The target was a DNA-binding protein: MDASGQPTLDEIEDRFAALAAGRLSRDEADRWAARWVVEDGTAWDDLSWWALNCLYGIDVPAGESGGYLHDDEQVRGWLAELRKRRAR

The starting antibody Fv, numbered sequentially along each chain, was: VH: QLQLQESGPGLVKPSETLTLTCTVSGGSINNENDLWVWIRQPPGKGLEWIGHIDYSGLADYNPSLKSRVTVSVDTSKNQFSLKLNSVAATDTALYYCARGPDFTDPSRIDIWGQGTLVTVSS VL: QSALTQPASVSGSPGQSITISCTGTSSDARRFGYYSWYQQHPGKAPELMIYKDSNRPSGVSDRFSGSKSGNTASLTISGLQAEDEADYYCSSSFGPSIVVFGGGTKLTVL

Predicted structure:
């Protein structure tokens, strides 16, 4: 948490990494991210906002066939992209 | 200036695979911020986003097309491509390639090709 | 997936201002990100007019302005000219990566 009570990009990445490793469920990741995404008037840098929106709705299903709209391969790709952007 | 040009067949038979290539000139496809985008527009109808891909191969697709679509990038040729399997008459459209300059705002699409008409007909 | 709803057509006279609306129409409407607006003349590719709700790209006339309130984005064209007659599309991302276009609005200048 920074001084404003918002999660830092480190904290967002930690949740993202926990999701990718199976230590955090998709429902838990979605519910955590929802706290920050659905509140109006909160200022975010673009990368943090993007990362929160990857987690918000991560539990949305692909349809009747089972599985998720964004599968685990996509989650791992997004985490790699987040880490790449932070290292710059 | 960055320019985009679609190329590929104008006529494809039902059940076959549509393949289109976009050639990027006046700039490099190998840019970490850019998204390389496919959009289509059936004659007389609105715009439909198909998908996009970044320089590293990370792609996203319209959920309604995801089972049939693949977008790929070839940075050595400065090109990206669309493959749409099992085409039907409803896939007849003007196909655009395009560039988005900010992966965190993917609806921002600032450079468009001229479009190429693809007709699906027996 | 949530749709973006635009009026099918709007019209105005030269010199007037008009506004085109774009509304997220589902229970998940808060998941739409920034809004973009595109102008498309017949036979031409779309052109980006507004991004991030209210920013104009370089070269776009300041007669075009964008705003957002709640789940509705708006494009306003002031000092309407005959050349503004075109189709207009809003667009946004649903979540981080899925792009949605509105159904389009035909602007007629009378």
């Amino acid at each position: 948490m920074d001084a404003s009570g918002q999660p830092t990009l480190d904290e967002i990445e930690d949740r993202f990494a926990a999701l990718a490793a199976g230590r955090l469920s998709r429902d838990e990741a979605d519910r955590w991210a929802a706290r920050w995404v659905v509140e109006d008037g909160t200022a975010w840098d673009d990368l943090s906002w993007w990362a929160l929106n990857c987690l918000y709705g991560i539990d949305v299903p692909a349809g009747e066939s089972g599985g998720y709209l964004h599968d685990d391969e996509q989650v791992r790709g997004w985490l790699a992209e987040l880490r790449k952007r932070r290292a710059r | 200036q960055l320019q985009l040009q679609e190329s590929g067949p104008g006529l494809v038979k039902p059940s076959e695979t549509l393949t289109l290539t976009c050639t990027v000139s006046g700039g490099s496809i190998n840019n970490e911020n850019d998204l390389w985008v496919w959009i289509r527009q059936p004659p007389g109808k609105g715009l439909e986003w198909i998908g996009h891909i970044d320089y590293s191969g990370l792609a996203d697709y319209n959920p309604s097309l995801k089972s049939r679509v693949t977008v790929s990038v070839d940075t050595s040729k400065n090109q990206f491509s669309l493959k749409l399997n099992s085409v039907a008459a409803t896939d007849t459209a003007l196909y655009y390639c395009a560039r988005g300059p900010d992966f965190t705002d993917p609806s921002r699409i600032d450079i468009w090709g001229q479009g190429t008409l693809v007709t699906v007909s027996s | 997936q949530s749709a973006l709803t635009q009026p099918a057509s709007v019209s105005g006279s030269p010199g007037q201002s008009i506004t085109i609306s774009c509304t997220g129409t589902s229970s998940d409407a808060r998941r739409f990100g920034y809004y973009s607006w595109y102008q498309q003349h017949p036979g031409k590719a779309p052109e980006l007019m507004i991004y991030k709700d209210s920013n104009r790209p370089s070269g776009v006339s300041d007669r075009f302005s964008g705003s957002k309130s709640g789940n509705t984005a708006s494009l306003t064209i002031s000092g309407l000219q005959a050349e503004d007659e075109a189709d207009y599309y809003c667009s946004s991302s649903f979540g981080p990566s899925i792009v949605v276009f509105g159904g389009g609005t035909k602007l007629t200048v009378l």

All structures and changes in binding were predicted by computation, and none was confirmed by measurement.

## Step 1: Light-chain Arg31

Light-chain arginine 31, which lay against target Tyr56 and hydrogen-bonded to its backbone, was changed to glutamate. Against the starting design, the substitution was predicted to lose on binding and was dropped. Glutamate only grazed target Tyr56, Gly57 and Val60, and its charge probably suited the nearby target Asp30 poorly.

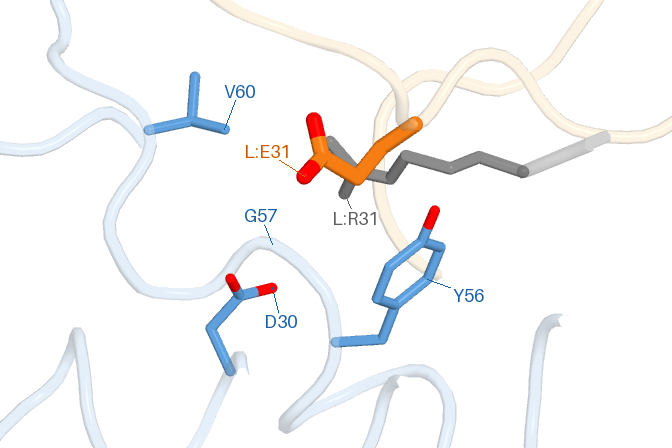
Light-chain arginine 31 (gray) to glutamate (orange), with target Asp30, Tyr56, Gly57 and Val60 (blue). Dashes in these pictures mark polar contacts in a single prediction; a bond that most other predictions lack is treated as absent in the text.

## Step 2: Light-chain Ile98

Light-chain isoleucine 98, which rested on target His70, was changed to glutamate. This was expected to leave binding as it was, and isoleucine stayed. Glutamate found no lasting partner, suggesting that the original contact contributed little.

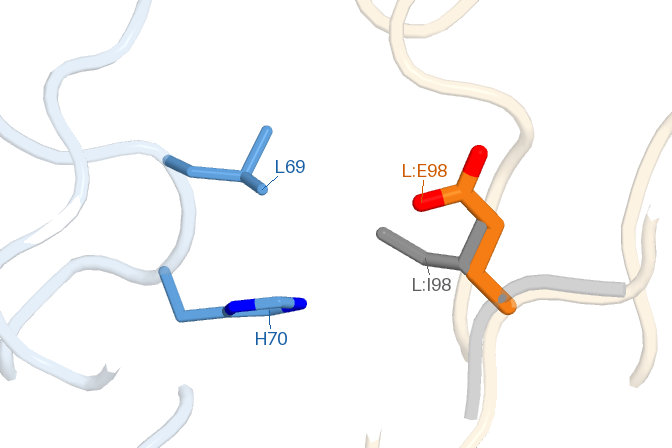
Light-chain isoleucine 98 to glutamate, with target Leu69 and His70.

## Step 3: Light-chain Arg30

Light-chain arginine 30, which brushed target Val38, was changed to glutamate. The complex was expected to be about as stable, and the substitution was not kept. Glutamate lay against target Val38 and Tyr56, but neither this packing nor the reversed charge seemed to matter.

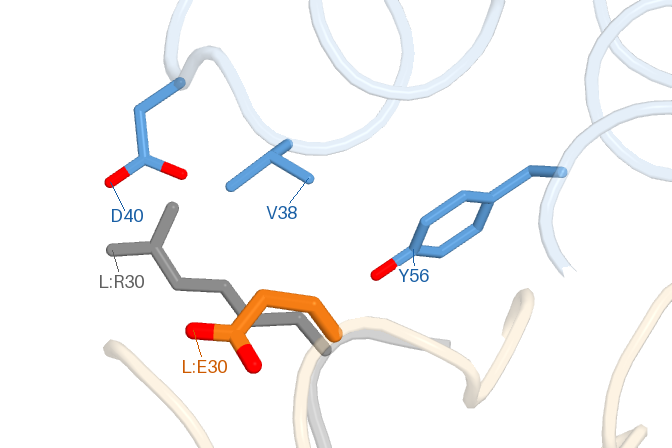
Light-chain arginine 30 to glutamate, with target Val38, Asp40 and Tyr56.

## Step 4: Light-chain Asp28

Light-chain aspartate 28, which had no consistent target contact, was changed to tyrosine. Predicted to beat the starting design on binding, this variant became the current lead. The ring settled on target Val60, probably burying nonpolar surface.

The antibody also shifted, which may have contributed. Heavy-chain Asp54 gained a salt bridge to target Arg85, and heavy-chain Tyr55 moved its hydrogen bond from target Lys84 to Arg88, while light-chain Lys52 lost its salt bridge to target Asp46.

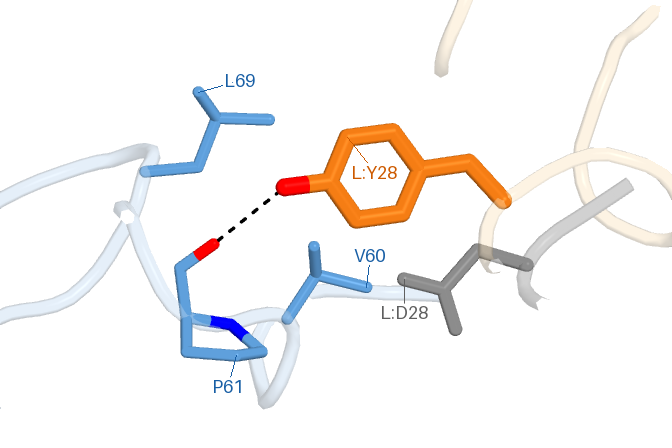
Light-chain aspartate 28 to tyrosine, with target Val60, Pro61 and Leu69, the old binder overlaid on the new pose.

## Step 5: Light-chain Arg31

Light-chain arginine 31 was changed to tyrosine. In the shifted pose, arginine formed salt bridges with target Asp30 and Asp59 and covered target Tyr56, Gly57 and Val60. The substitution was expected to improve binding and joined the current lead. Tyrosine covered the same three residues while also packing against and hydrogen-bonding to target Asp30. A broad ring with a polar tip apparently outweighed the salt bridges.

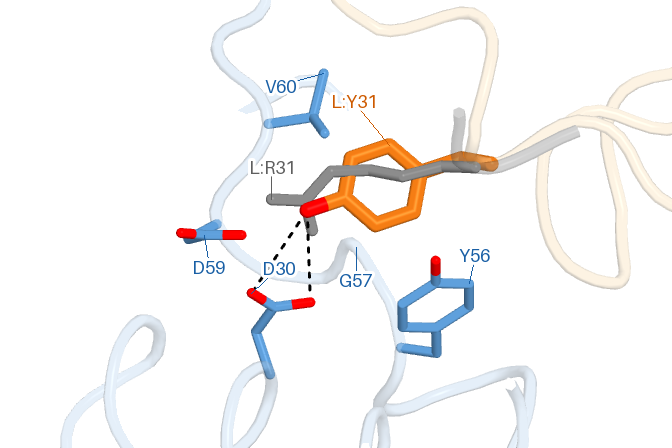
Light-chain arginine 31 to tyrosine, with target Asp30, Tyr56, Gly57, Asp59 and Val60.

## Step 6: Light-chain Gly95

Light-chain glycine 95, which scarcely reached target Asn53, was changed to glutamine. The predicted strength of the complex hardly moved, so glycine stayed. Glutamine met target Gly57, hydrogen-bonded to the backbone of target Asn53 and Tyr56, and bonded through its own backbone to target His70. These bonds may only have repaid the cost of displacing water.

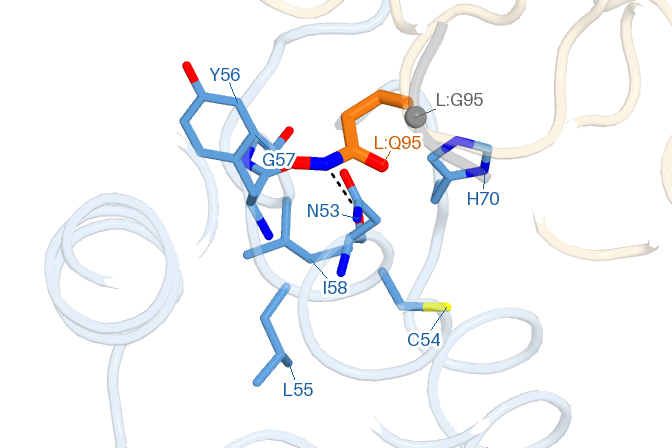
Light-chain glycine 95 to glutamine, with target Asn53, Tyr56, Gly57 and His70.

## Step 7: Light-chain Tyr31

Light-chain tyrosine 31, which spanned target Asp30, Tyr56, Gly57 and Val60, was changed to isoleucine. Against the current lead, this was predicted to lose on binding and was rejected. Isoleucine reached only target Tyr56 and Val60, and the hydrogen bond disappeared. Hydrophobicity alone seemed insufficient here.

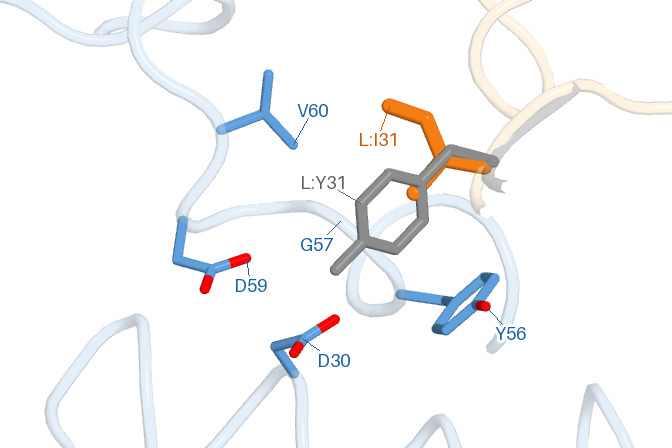
Light-chain tyrosine 31 to isoleucine, with target Asp30, Tyr56, Gly57 and Val60.

## Step 8: Light-chain Tyr28

Light-chain tyrosine 28, by now resting on target Val60 and Pro61, was changed to asparagine. The substitution was expected to weaken binding and was discarded. Asparagine touched only Val60, and light-chain Phe94 parted from target Val60 and Leu69. The small amide probably covered this nonpolar patch less well.

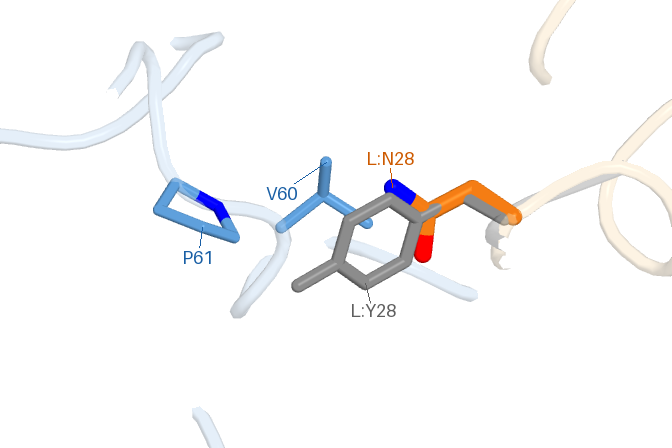
Light-chain tyrosine 28 to asparagine, with target Val60 and Pro61.

## Step 9: Heavy-chain Tyr55

Heavy-chain tyrosine 55, which lay along target Arg88 and hydrogen-bonded to it, was changed to serine. The complex was expected to hold about equally well, and tyrosine remained. Serine made no persistent contact, implying that the interaction with this flexible arginine was worth little.

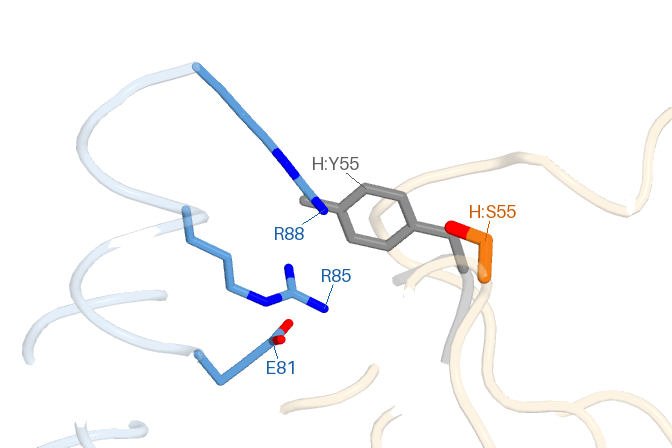
Heavy-chain tyrosine 55 to serine, with target Glu81, Arg85 and Arg88.

## Step 10: Heavy-chain Phe103

Heavy-chain phenylalanine 103, nestled against target Asp46, Trp50 and Arg85, was changed to valine. It fell far behind the current lead in predicted binding and was rejected. Valine merely skimmed target Glu81 and Arg85, and heavy-chain Glu32 lost its backbone hydrogen bond to that arginine. Valine was probably too short to fill the space left by the ring.

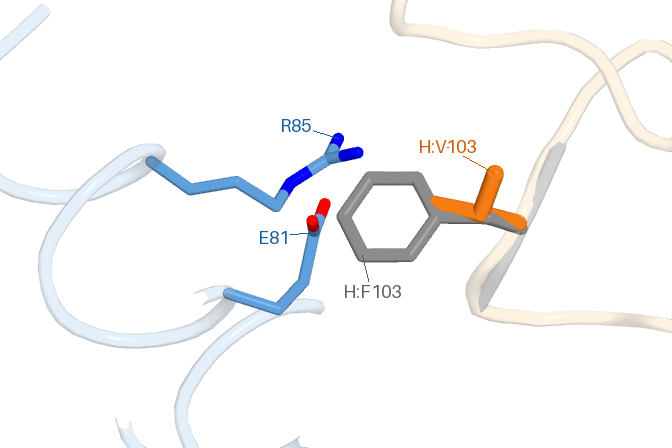
Heavy-chain phenylalanine 103 to valine, with target Glu81 and Arg85, the old binder overlaid on the new pose.

## Step 11: Light-chain Tyr31

Light-chain tyrosine 31, hydrogen-bonded to target Asp30 and covering target Tyr56, Gly57 and Val60, was changed to asparagine. This was expected to weaken binding greatly and was dropped. Only a faint contact with target Tyr56 survived, and a new salt bridge from light-chain Arg30 to target Asp30 did not compensate. Asparagine lacked even isoleucine's partial packing, which may explain its larger penalty.

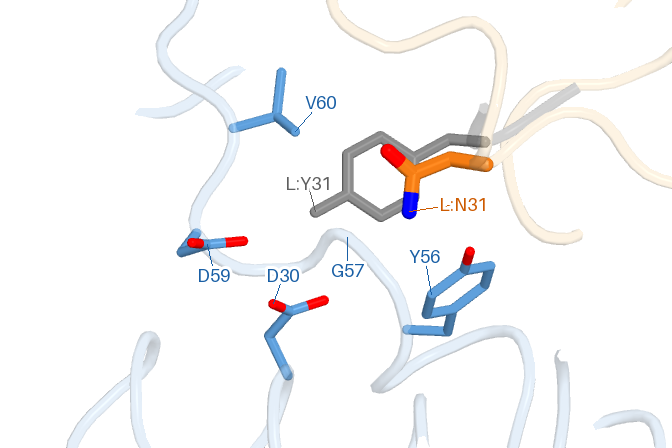
Light-chain tyrosine 31 to asparagine, with target Asp30, Tyr56, Gly57 and Val60.

## Step 12: Light-chain Gly95

Light-chain glycine 95, in marginal contact with target Asn53, was changed to leucine. The modelled complex was about as strong, and glycine was retained. Leucine touched target Gly57, Val60 and Leu69, and its backbone hydrogen-bonded to target His70. Losses nearby may have cancelled these gains: light-chain Tyr31 gave up its hydrogen bond to target Asp30, and light-chain Phe94 left target Val60.

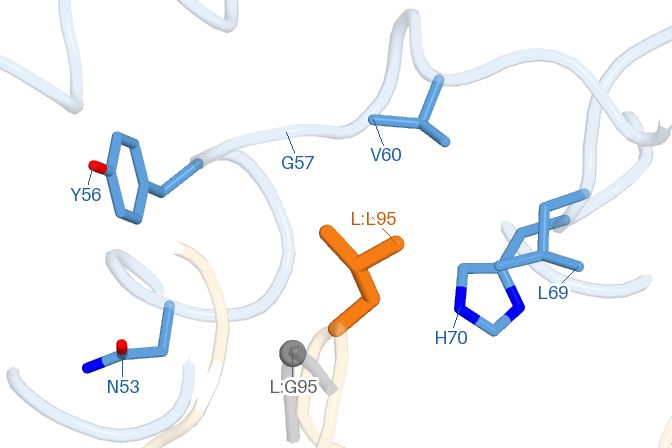
Light-chain glycine 95 to leucine, with target Asn53, Gly57, Val60, Leu69 and His70.

## Step 13: Light-chain Pro96

Light-chain proline 96, seated on target Asn53, Cys54 and Trp78, was changed to serine. It was predicted to tie with the current lead on binding and was not adopted. Serine instead met target Trp50 and hydrogen-bonded to its backbone, apparently an even exchange.

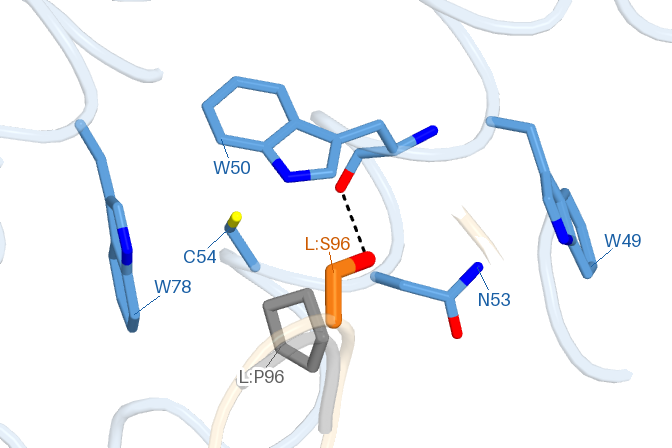
Light-chain proline 96 to serine, with target Trp50, Asn53, Cys54 and Trp78.

## Step 14: Heavy-chain Tyr55

Heavy-chain tyrosine 55, the partner of target Arg88, was changed to valine. Binding was expected to stay much the same, and the current lead stood. Like serine, valine had no stable contact, again suggesting that this ring was dispensable.

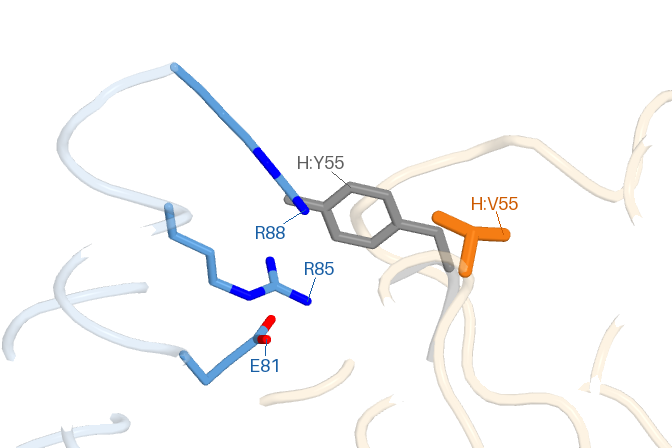
Heavy-chain tyrosine 55 to valine, with target Glu81, Arg85 and Arg88.

## Step 15: Heavy-chain Leu58

Heavy-chain leucine 58, which leaned on target Trp78 and Glu81, was changed to tyrosine. This was expected to leave the complex about as stable, so leucine stayed. Tyrosine kept both contacts, reached target Gly77 and hydrogen-bonded to target Gln74 and Trp78. The contacts did not explain the lack of gain.

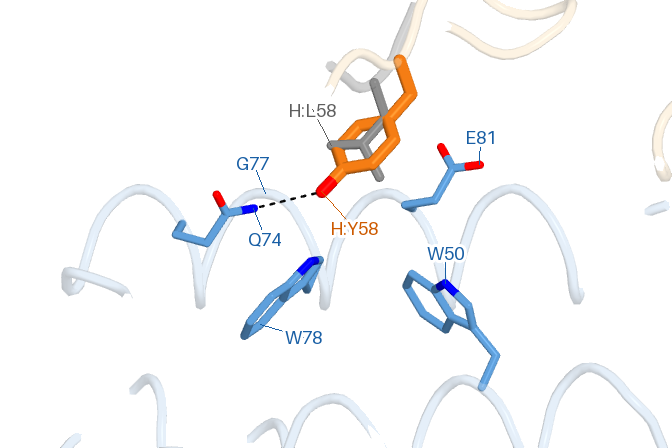
Heavy-chain leucine 58 to tyrosine, with target Gln74, Gly77, Trp78 and Glu81.

## Step 16: Heavy-chain Phe103

Heavy-chain phenylalanine 103, whose ring met target Asp46, Trp50 and Arg85, was changed to glutamate. Against the current lead, it was predicted to lose heavily on binding and was rejected. The antibody could not be placed reliably, so its contacts were unknown. Removing the ring probably hurt, as with valine, and repulsion from target Asp46 may have contributed.

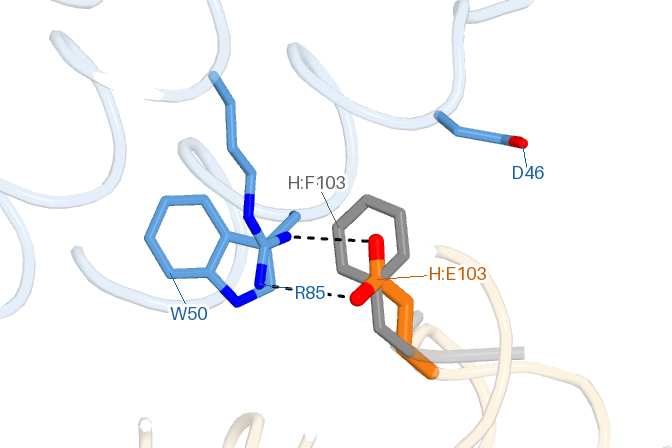
Heavy-chain phenylalanine 103 to glutamate, with target Asp46, Trp50 and Arg85.

## Step 17: Light-chain Tyr28

Light-chain tyrosine 28, which covered target Val60 and Pro61, was changed to tryptophan. The substitution was expected to leave binding essentially unaltered and was not carried forward. Tryptophan covered the same pair, suggesting that either aromatic side chain sufficed.

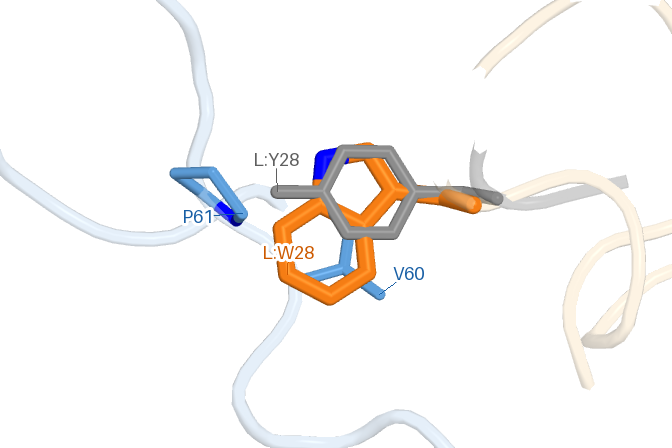
Light-chain tyrosine 28 to tryptophan, with target Val60 and Pro61.

## Step 18: Heavy-chain Asp54

Heavy-chain aspartate 54, which formed a salt bridge with target Arg85 but sat near the like-charged target Glu81, was changed to phenylalanine. This was expected to strengthen the complex and was kept. The ring lay against target Trp50 and Arg85. Added packing and relief of repulsion probably outweighed the lost salt bridge.

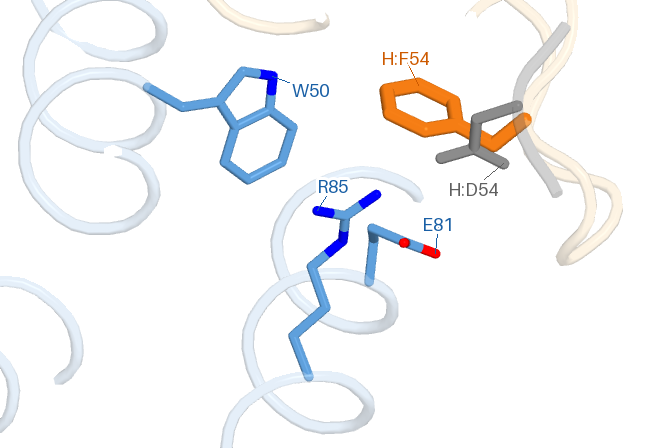
Heavy-chain aspartate 54 to phenylalanine, with target Trp50, Glu81 and Arg85.

## What the predictions favored

The best design combined light-chain aspartate 28 to tyrosine, light-chain arginine 31 to tyrosine and heavy-chain aspartate 54 to phenylalanine. It was predicted to bind far better than the start, with a confidently modelled interface.

Its sequence was: VH: QLQLQESGPGLVKPSETLTLTCTVSGGSINNENDLWVWIRQPPGKGLEWIGHIFYSGLADYNPSLKSRVTVSVDTSKNQFSLKLNSVAATDTALYYCARGPDFTDPSRIDIWGQGTLVTVSS VL: QSALTQPASVSGSPGQSITISCTGTSSYARYFGYYSWYQQHPGKAPELMIYKDSNRPSGVSDRFSGSKSGNTASLTISGLQAEDEADYYCSSSFGPSIVVFGGGTKLTVL

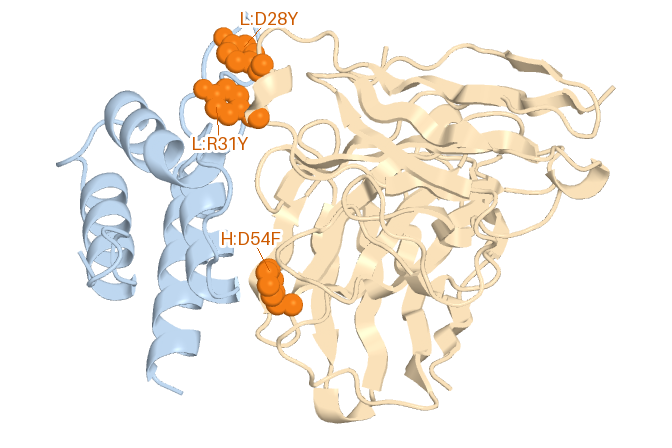
The final complex, with the target pale blue, the binder pale orange and the substituted side chains as orange spheres.

The predictions favored aromatic side chains on two target patches. Phenylalanines at heavy-chain 54 and 103 suited target Trp50 and Arg85. Around target Val60, light-chain 28 accepted tyrosine or tryptophan, while light-chain 31 did best with tyrosine, which combined broad packing with a hydrogen bond to target Asp30.

At these four positions, the predictions argued against small or acidic side chains, and rings twice did better than residues that formed salt bridges. The substitutions tried at heavy-chain 55 and 58 and light-chain 30, 95, 96 and 98 made little predicted difference, so extra contacts alone were no reason to prefer a design.